# Substitutions in a minibinder against Calothrix trigger factor

The target is trigger factor from Calothrix, possibly a single domain of it.

Target sequence: MSLEQTVQYDSGYDKLPENATPLQKMQYEVGKEFMKGINNSQMNDVLMKYGLTAEKVIRFEVVVNLDQMREPNNAAIPESEMQSALKAIPAEELKLASCCWCWTRNRCVPCNSIC

Starting minibinder: MEMKIIPLLDRVLLIEVRIGDDVFRYLLRIDDKGRLILEPPENAKKPPKVIVEVESKGGKHKITIRVLN

This is the structural model for those sequences.
Amino acid sequence: MSLEQTVQYDSGYDKLPENATPLQKMQYEVGKEFMKGINNSQMNDVLMKYGLTAEKVIRFEVVVNLDQMREPNNAAIPESEMQSALKAIPAEELKLASCCWCWTRNRCVPCNSIC
Amino acid sequence: MEMKIIPLLDRVLLIEVRIGDDVFRYLLRIDDKGRLILEPPENAKKPPKVIVEVESKGGKHKITIRVLN
């Protein structure tokens, strides 16, 4: 006995869709601020100093540690709707965003882009 | 047997499979290269086998999910 479904799924938002869920909005905002912070920093100078600017040698990731959210000492009182939604995800951690260092642009770019 | 596919986050989908009173939740992730990572549920009962295929074009993904019971 088997069951089959096919879905269409779009990824990698340039703009947040109008119907985005709170989780999707949070992920988008974190990712934007993450890349903005790295690219407004002195990171290029530091990586150049240590010879680490080659294409995709350095990758930055933002990870939410769901197991840590579940620890009793970290419980929020009262628990927000966002925390409840994240805790319900059946994973120990989730990668929210990533970017890879691009030598031609001297900045961090989405890891699936051509450098 | 019923299946729901719920997009949780960009590149993260929840697959719920209901068999009678039992619910099995799988997490499907799509990495930066379009590869699929399927995490099975932490249930006491043996979950059904799930086969996932993806066809990707220009940031659009056609995902086919088949549950074998």

Every structure and binding outcome here is a computed prediction, with nothing measured in an experiment.

## I5->V and L9->S

How does the starting binder fare with I5->V and L9->S?

Result: The variant ranks lower and cannot be placed reliably on the target. Binder strand residue I5 lies against target Q5 and V7, while loop residue L9 touches target L23 and Q27. Both substitutions remove nonpolar surface, so either could loosen the fit.

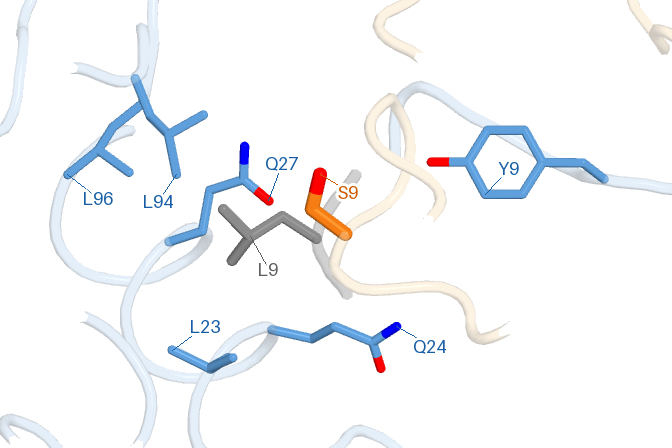
L9->S, overlaid on the earlier pose near target Y9, L23 and Q27, with the old side chain gray, the new one orange and target residues blue. Each close-up shows one of several predicted models, with close polar atoms joined by dashes; some don't hold up in repeat predictions, and the text doesn't count them.

## D32->N and K62->R

What do D32->N and K62->R do to the starting design?

Result: They are predicted to impair binding, and the pose becomes uncertain. Binder loop residue D32 forms a salt bridge with target K95 and a hydrogen bond with S98. Neutral asparagine cannot keep that salt bridge, a plausible cost. Binder K62, beside target T6 and Q8, stays positive as arginine.

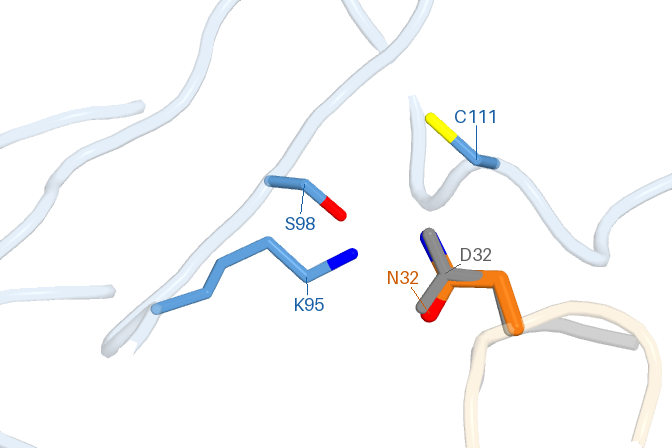
D32->N, overlaid on the earlier pose, with target K95, S98 and C111.

## M3->Y and D32->Y

Do two tyrosines, M3->Y and D32->Y, help?

Result: This variant is expected to be a weaker binder, with no dependable pose. The binder's flexible M3 lies along target L3, E4 and Q5, where a rigid ring may fit poorly. Tyrosine at 32 also gives up the charge that pairs with target K95. The starting design remains the best so far.

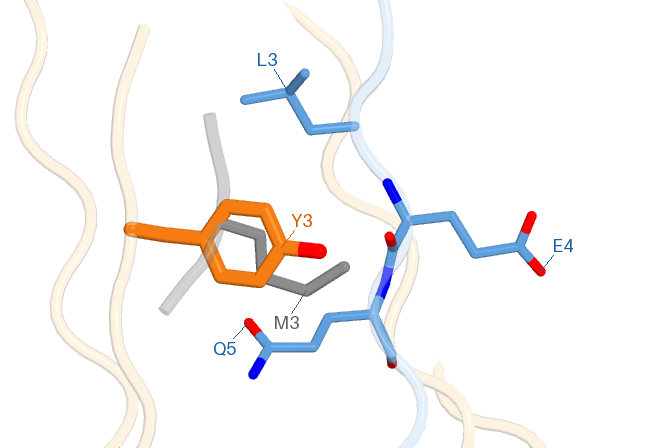
M3->Y with target L3, E4 and Q5.

## D32->E and E39->F

What happens with D32->E and E39->F?

Result: The modelled interface improves, and this becomes the best design so far. Binder E32 stays acidic but leaves target K95 and S98, just grazing R59. On a binder strand, F39 brushes target P90, much as E39 did.

These light contacts hardly explain the gain, and more changes nearby. Binder I6 and P7 gain contact with target Q24, and P7 with Y9, while binder L9 leaves target L23 and D10 loses its hydrogen bonds to target Y9 and G12. Neither substitution can be credited alone.

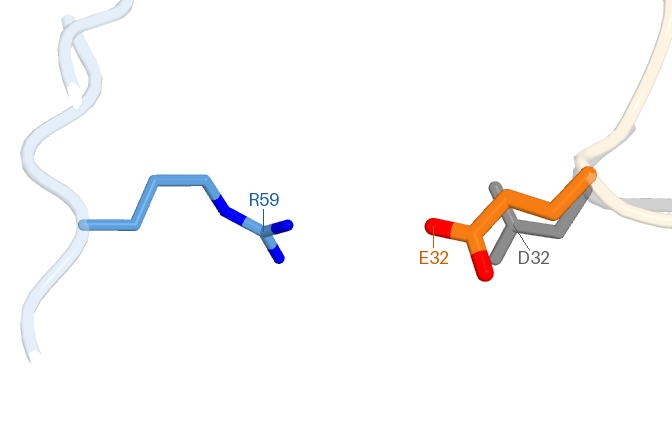
D32->E with target R59, the old binder overlaid on the new pose.

## L13->Y and I65->H

With E32 and F39 in place, how do L13->Y and I65->H fare?

Result: The variant ranks far lower and has no trustworthy pose. Binder strand residue L13 rests against target Y9, and I65 pairs its backbone with target Q5. Histidine can make the same backbone hydrogen bonds, but it favors strands less than isoleucine does. Tyrosine, meanwhile, may crowd the target's ring.

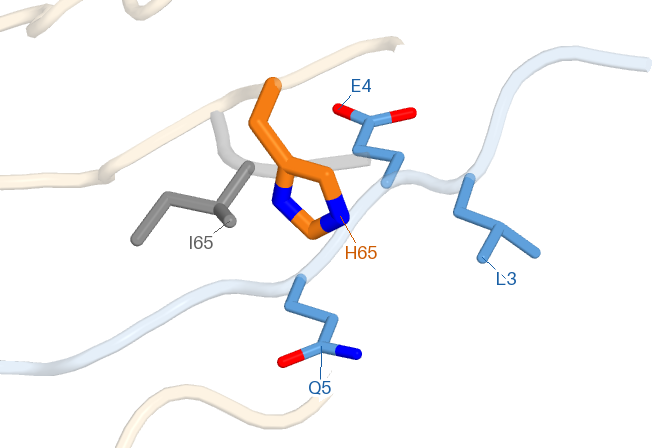
I65->H with target L3, E4 and Q5.

## L13->V and I65->R

Does it go differently with L13->V and I65->R?

Result: Again the modelled interface deteriorates sharply, leaving the binder's placement unclear. Valine may be too short to reach target Y9, and arginine puts a charge into the binder strand beside target Q5. Both variants at these positions replace I65 with something polar, so their losses could share that cause.

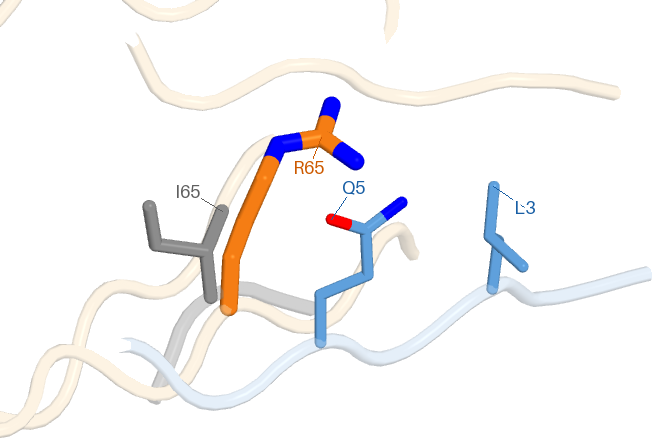
I65->R, overlaid on the earlier pose, with target L3 and Q5.

## L8->E and R11->S

What is the effect of L8->E with R11->S?

Result: A much weaker binder is expected, and no clear pose emerges. Both binder loop residues hydrogen-bond to target Y9 through their backbones. L8 also leans on target helix residues L23 and Q27, where a carboxylate would probably be costly to bury. Serine lacks the long side chain that R11 lays against target Y9.

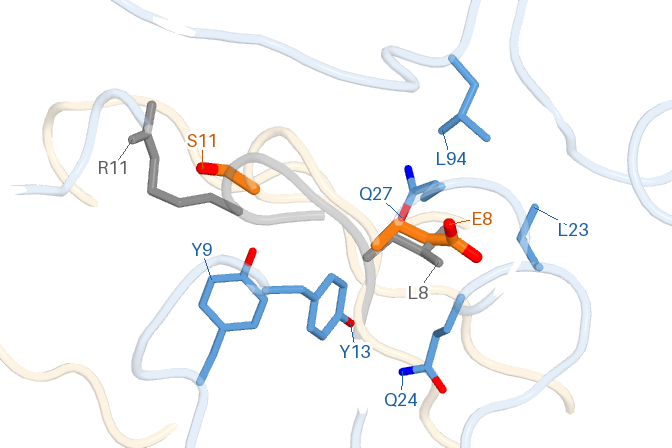
L8->E and R11->S, overlaid on the earlier pose, with target Y9, L23 and Q27.

## P7->Q and L9->T

How does the binder respond to P7->Q and L9->T?

Result: It ranks far lower, without a settled pose. Binder P7 touches target Y9, and its backbone hydrogen-bonds to Q24. Binder L9 now contacts target A97 and makes a backbone hydrogen bond to Q27. Losing proline's rigidity or leucine's nonpolar bulk could unsettle this stretch.

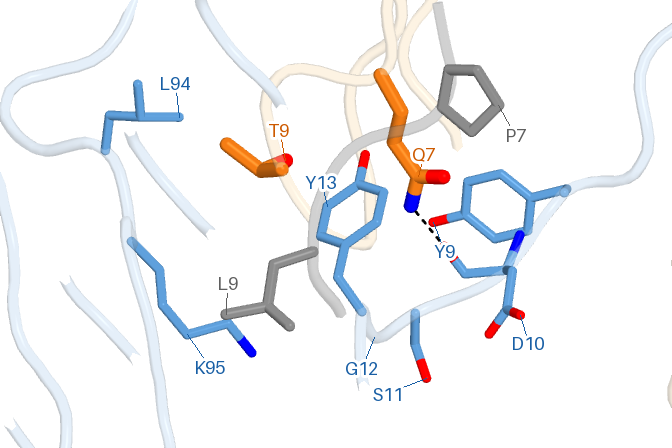
P7->Q and L9->T with target Y9, L94 and K95.

## V12->I and E42->V

Are V12->I and E42->V an advance?

Result: The pair is predicted to impair binding, and the pose is unreliable. Binder strand residue V12 only skims target Y9 and L94, and loop residue E42 lies against target P90. Both substitutions add hydrophobic character near nonpolar target residues, so the contacts offer no clear explanation.

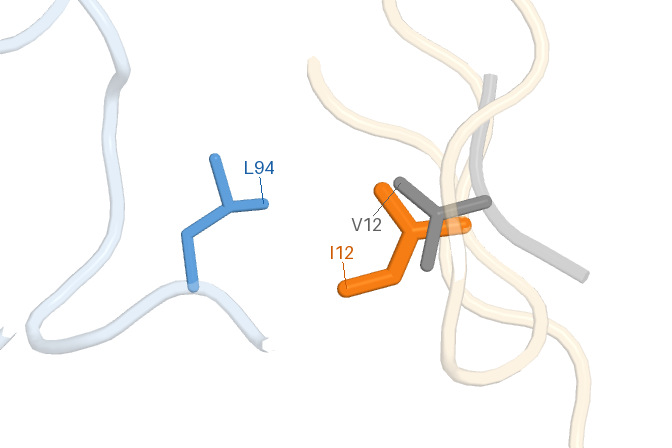
V12->I with target L94.

## E2->R and L8->F

What follows from E2->R and L8->F?

Result: The modelled interface deteriorates greatly, and no pose is convincing. Binder E2 has only a glancing contact with target L3, which makes L8 the likelier source. Phenylalanine is nonpolar but may be too broad beside target L23 and Q27. With the glutamate variant, this suggests that both shape and polarity matter at 8.

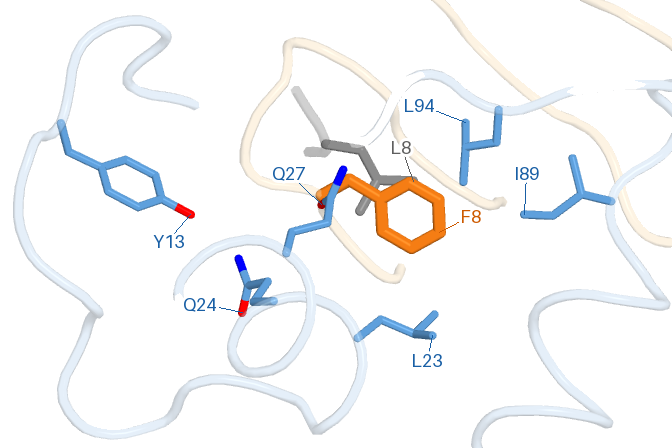
L8->F with target L23, Q24, Q27 and L94.

## V12->R and V67->I

Where do V12->R and V67->I leave the design?

Result: It ranks lower, and its position on the target is uncertain. Binder V67 pairs its backbone with target L3, which isoleucine should also allow. Arginine brings bulk and charge near target Y9 and L94. Both larger residues tried at 12 appear in lower-ranked variants, hinting at limited room, though neither is tested alone.

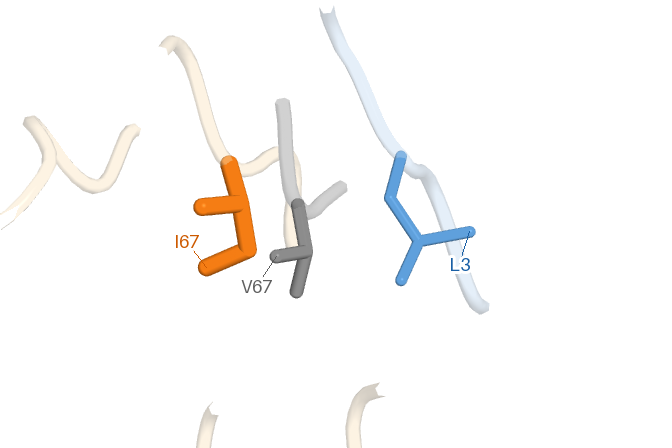
V67->I with target L3.

## M1->K and M3->L

What comes of replacing two methionines, M1->K and M3->L?

Result: A weaker binder is expected. Leucine at binder position 3 keeps methionine's contacts with target L3, E4 and Q5. Binder K1 still touches target L3 but loses S2, and binder N69 loses its backbone pairing with target M1. The end of the paired strands may be fraying.

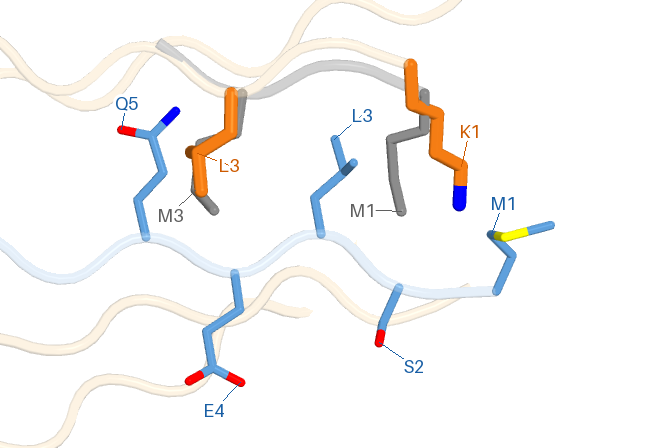
M1->K and M3->L with target M1 through Q5.

## D10->Q and L13->D

How do D10->Q and L13->D fare together?

Result: They are predicted to impair binding severely, and the binder finds no reliable placement. Binder loop residue D10 now forms a salt bridge with target K95, which glutamine cannot keep. Aspartate at 13 puts a charge where leucine meets target Y9, probably a poor partner for that ring.

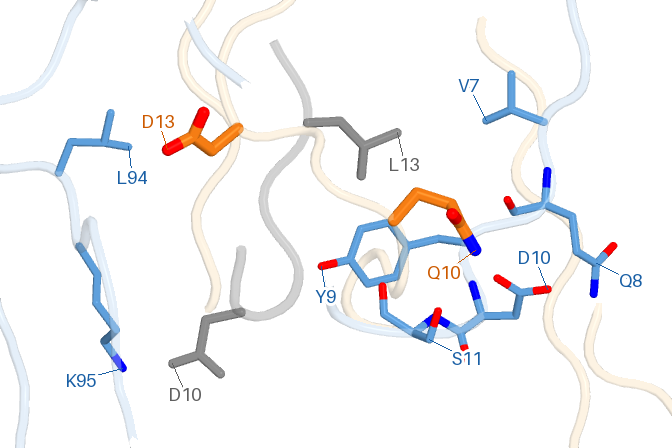
D10->Q and L13->D, overlaid on the earlier pose, with target Y9 and K95.

## F39->I and I63->L

What about the hydrophobic exchanges F39->I and I63->L?

Result: The variant ranks lower, with its pose in doubt. Binder F39 has little contact with target P90, while I63 pairs its backbone with target V7. Leucine lacks isoleucine's branch next to the backbone and favors strands less, which might weaken that pairing.

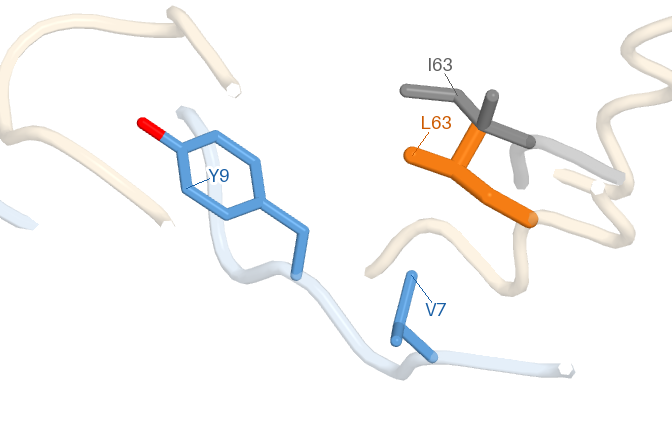
I63->L with target V7 and Y9.

## L9->E and L13->H

What do L9->E and L13->H bring?

Result: The modelled interface deteriorates markedly, and no pose can be trusted. Polar side chains replace the binder leucines touching target A97 and Y9, plausibly costing hydrophobic contact. Every replacement of either leucine has ranked lower, although always alongside another substitution.

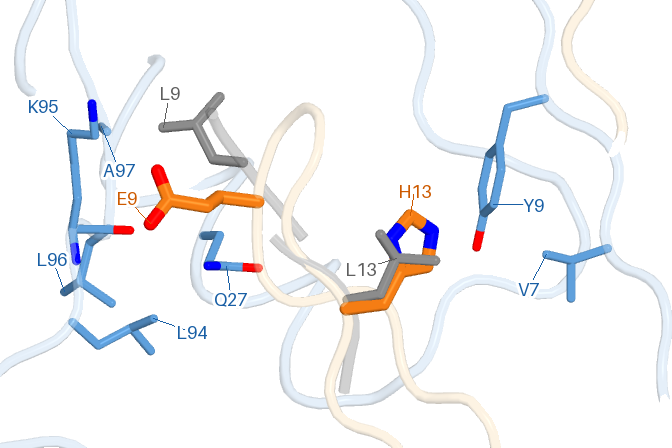
L9->E and L13->H with target Y9, Q27 and A97.

## R25->I and K62->R

How does R25->I fare alongside K62->R?

Result: The variant ranks higher and becomes the best design so far. Binder strand residue I25 keeps arginine's contact with target A88, and its nonpolar side chain may suit alanine better. Binder R62 reaches target Q8 as well as T6, where lysine was touching only T6. Target I89 also trades binder L27 for L14.

Either substitution could supply the gain. K62->R ranked lower when paired with D32->N, so its effect is hard to judge without its partner.

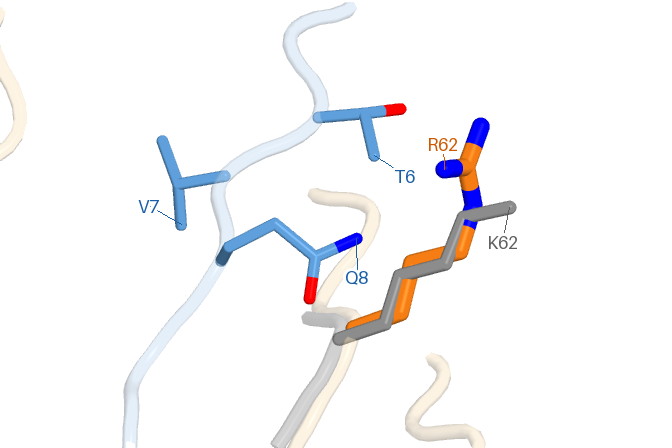
K62->R with target T6, V7 and Q8.

## M3->L and D10->Q

With I25 and R62 carried forward, what do M3->L and D10->Q do?

Result: This is expected to be a far weaker binder, lacking a credible pose. Glutamine removes binder D10's salt bridge to target K95. Leucine at 3 earlier preserved the contacts with target L3, E4 and Q5, but that variant also ranked lower, so either substitution may contribute.

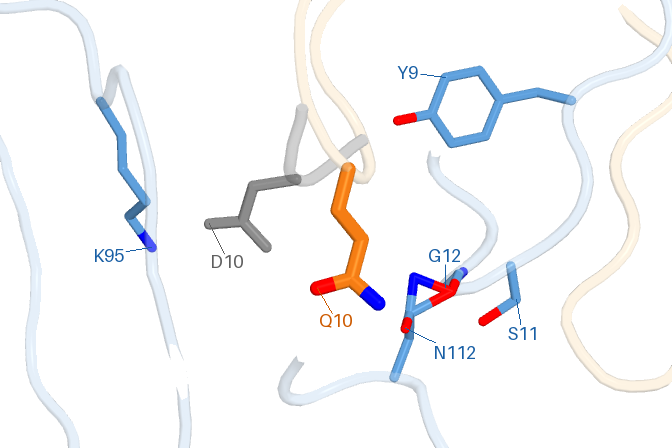
D10->Q, overlaid on the earlier pose, with target Y9, S11, G12 and K95.

## D10->Q and V12->A

And what if D10->Q comes with V12->A?

Result: The pair is predicted to improve binding and is kept. Binder Q10 gives up the salt bridge but hydrogen-bonds to target D14 and S98 and lies along K95, L96 and A97. A neutral amide should suit acidic D14 better than aspartate would. Binder A12 makes a backbone hydrogen bond to target Y9, which valine merely grazed.

Binder L9 gains target Y28, L27 regains I89 and I30 meets Y9, while binder I6 leaves target T21 and Q24, and L8 leaves Q27. Since D10->Q ranked far lower with its other partners, the smaller alanine may let the loop settle differently, though no variant isolates this.

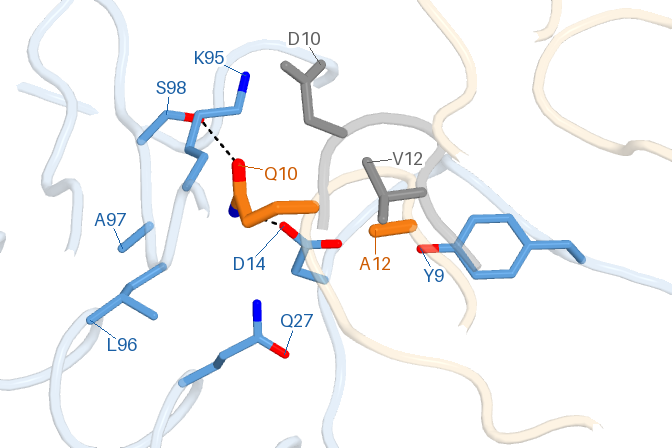
D10->Q and V12->A with target Y9, D14, K95 and S98.

## The best design overall

The best design carries D10->Q, V12->A, R25->I, D32->E, E39->F and K62->R. It ranks far higher than the start, and its interface is predicted with confidence.

Final sequence: MEMKIIPLLQRALLIEVRIGDDVFIYLLRIDEKGRLILFPPENAKKPPKVIVEVESKGGKHRITIRVLN

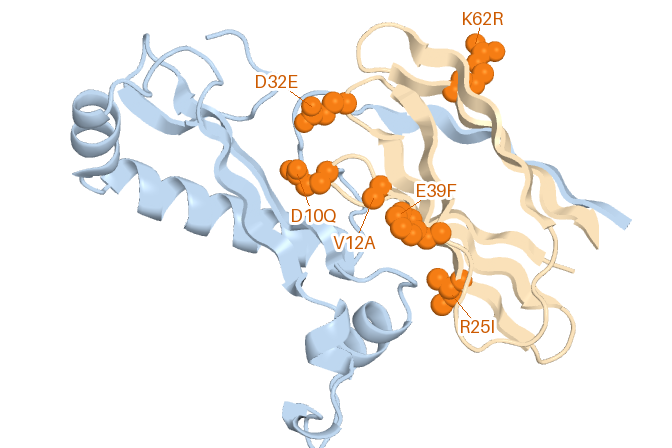
The whole final complex, with the target pale blue, the binder pale orange and side chains that differ from the start as orange spheres.

## What this target wants from a binder

The predictions favor a binder that extends the target's N-terminal strand. Binder H61, I63, I65, V67 and N69 pair their backbones with target Y9, V7, Q5, L3 and M1, respectively, while binder M1, M3 and I5 lie alongside. Branched, strand-forming residues appear to suit 63, 65 and 67, and arginine at 62 spans target T6 and Q8.

Target Y9 is a hub, met by the side chains of binder P7, L13, I30 and H61 and the backbones of L8, R11 and A12. The modelled interface favors proline at 7 and leucine at 13, with leucines at 8 and 9 against the target helix bearing L23, Q27 and Y28. It also favors glutamine at 10 together with a small residue at 12.

Further out, nonpolar binder L14, L27 and F39 cover target I89 and P90. An acid is favored at 32, where glutamate ends up in a salt bridge with target R59.

The predictions argue against polar residues at 8, 9, 13 and 65, aromatic rings at 3, 8 and 13, extra bulk at 12, and loss of the charge at 32. Because every variant combines substitutions, these preferences are inferences about each position.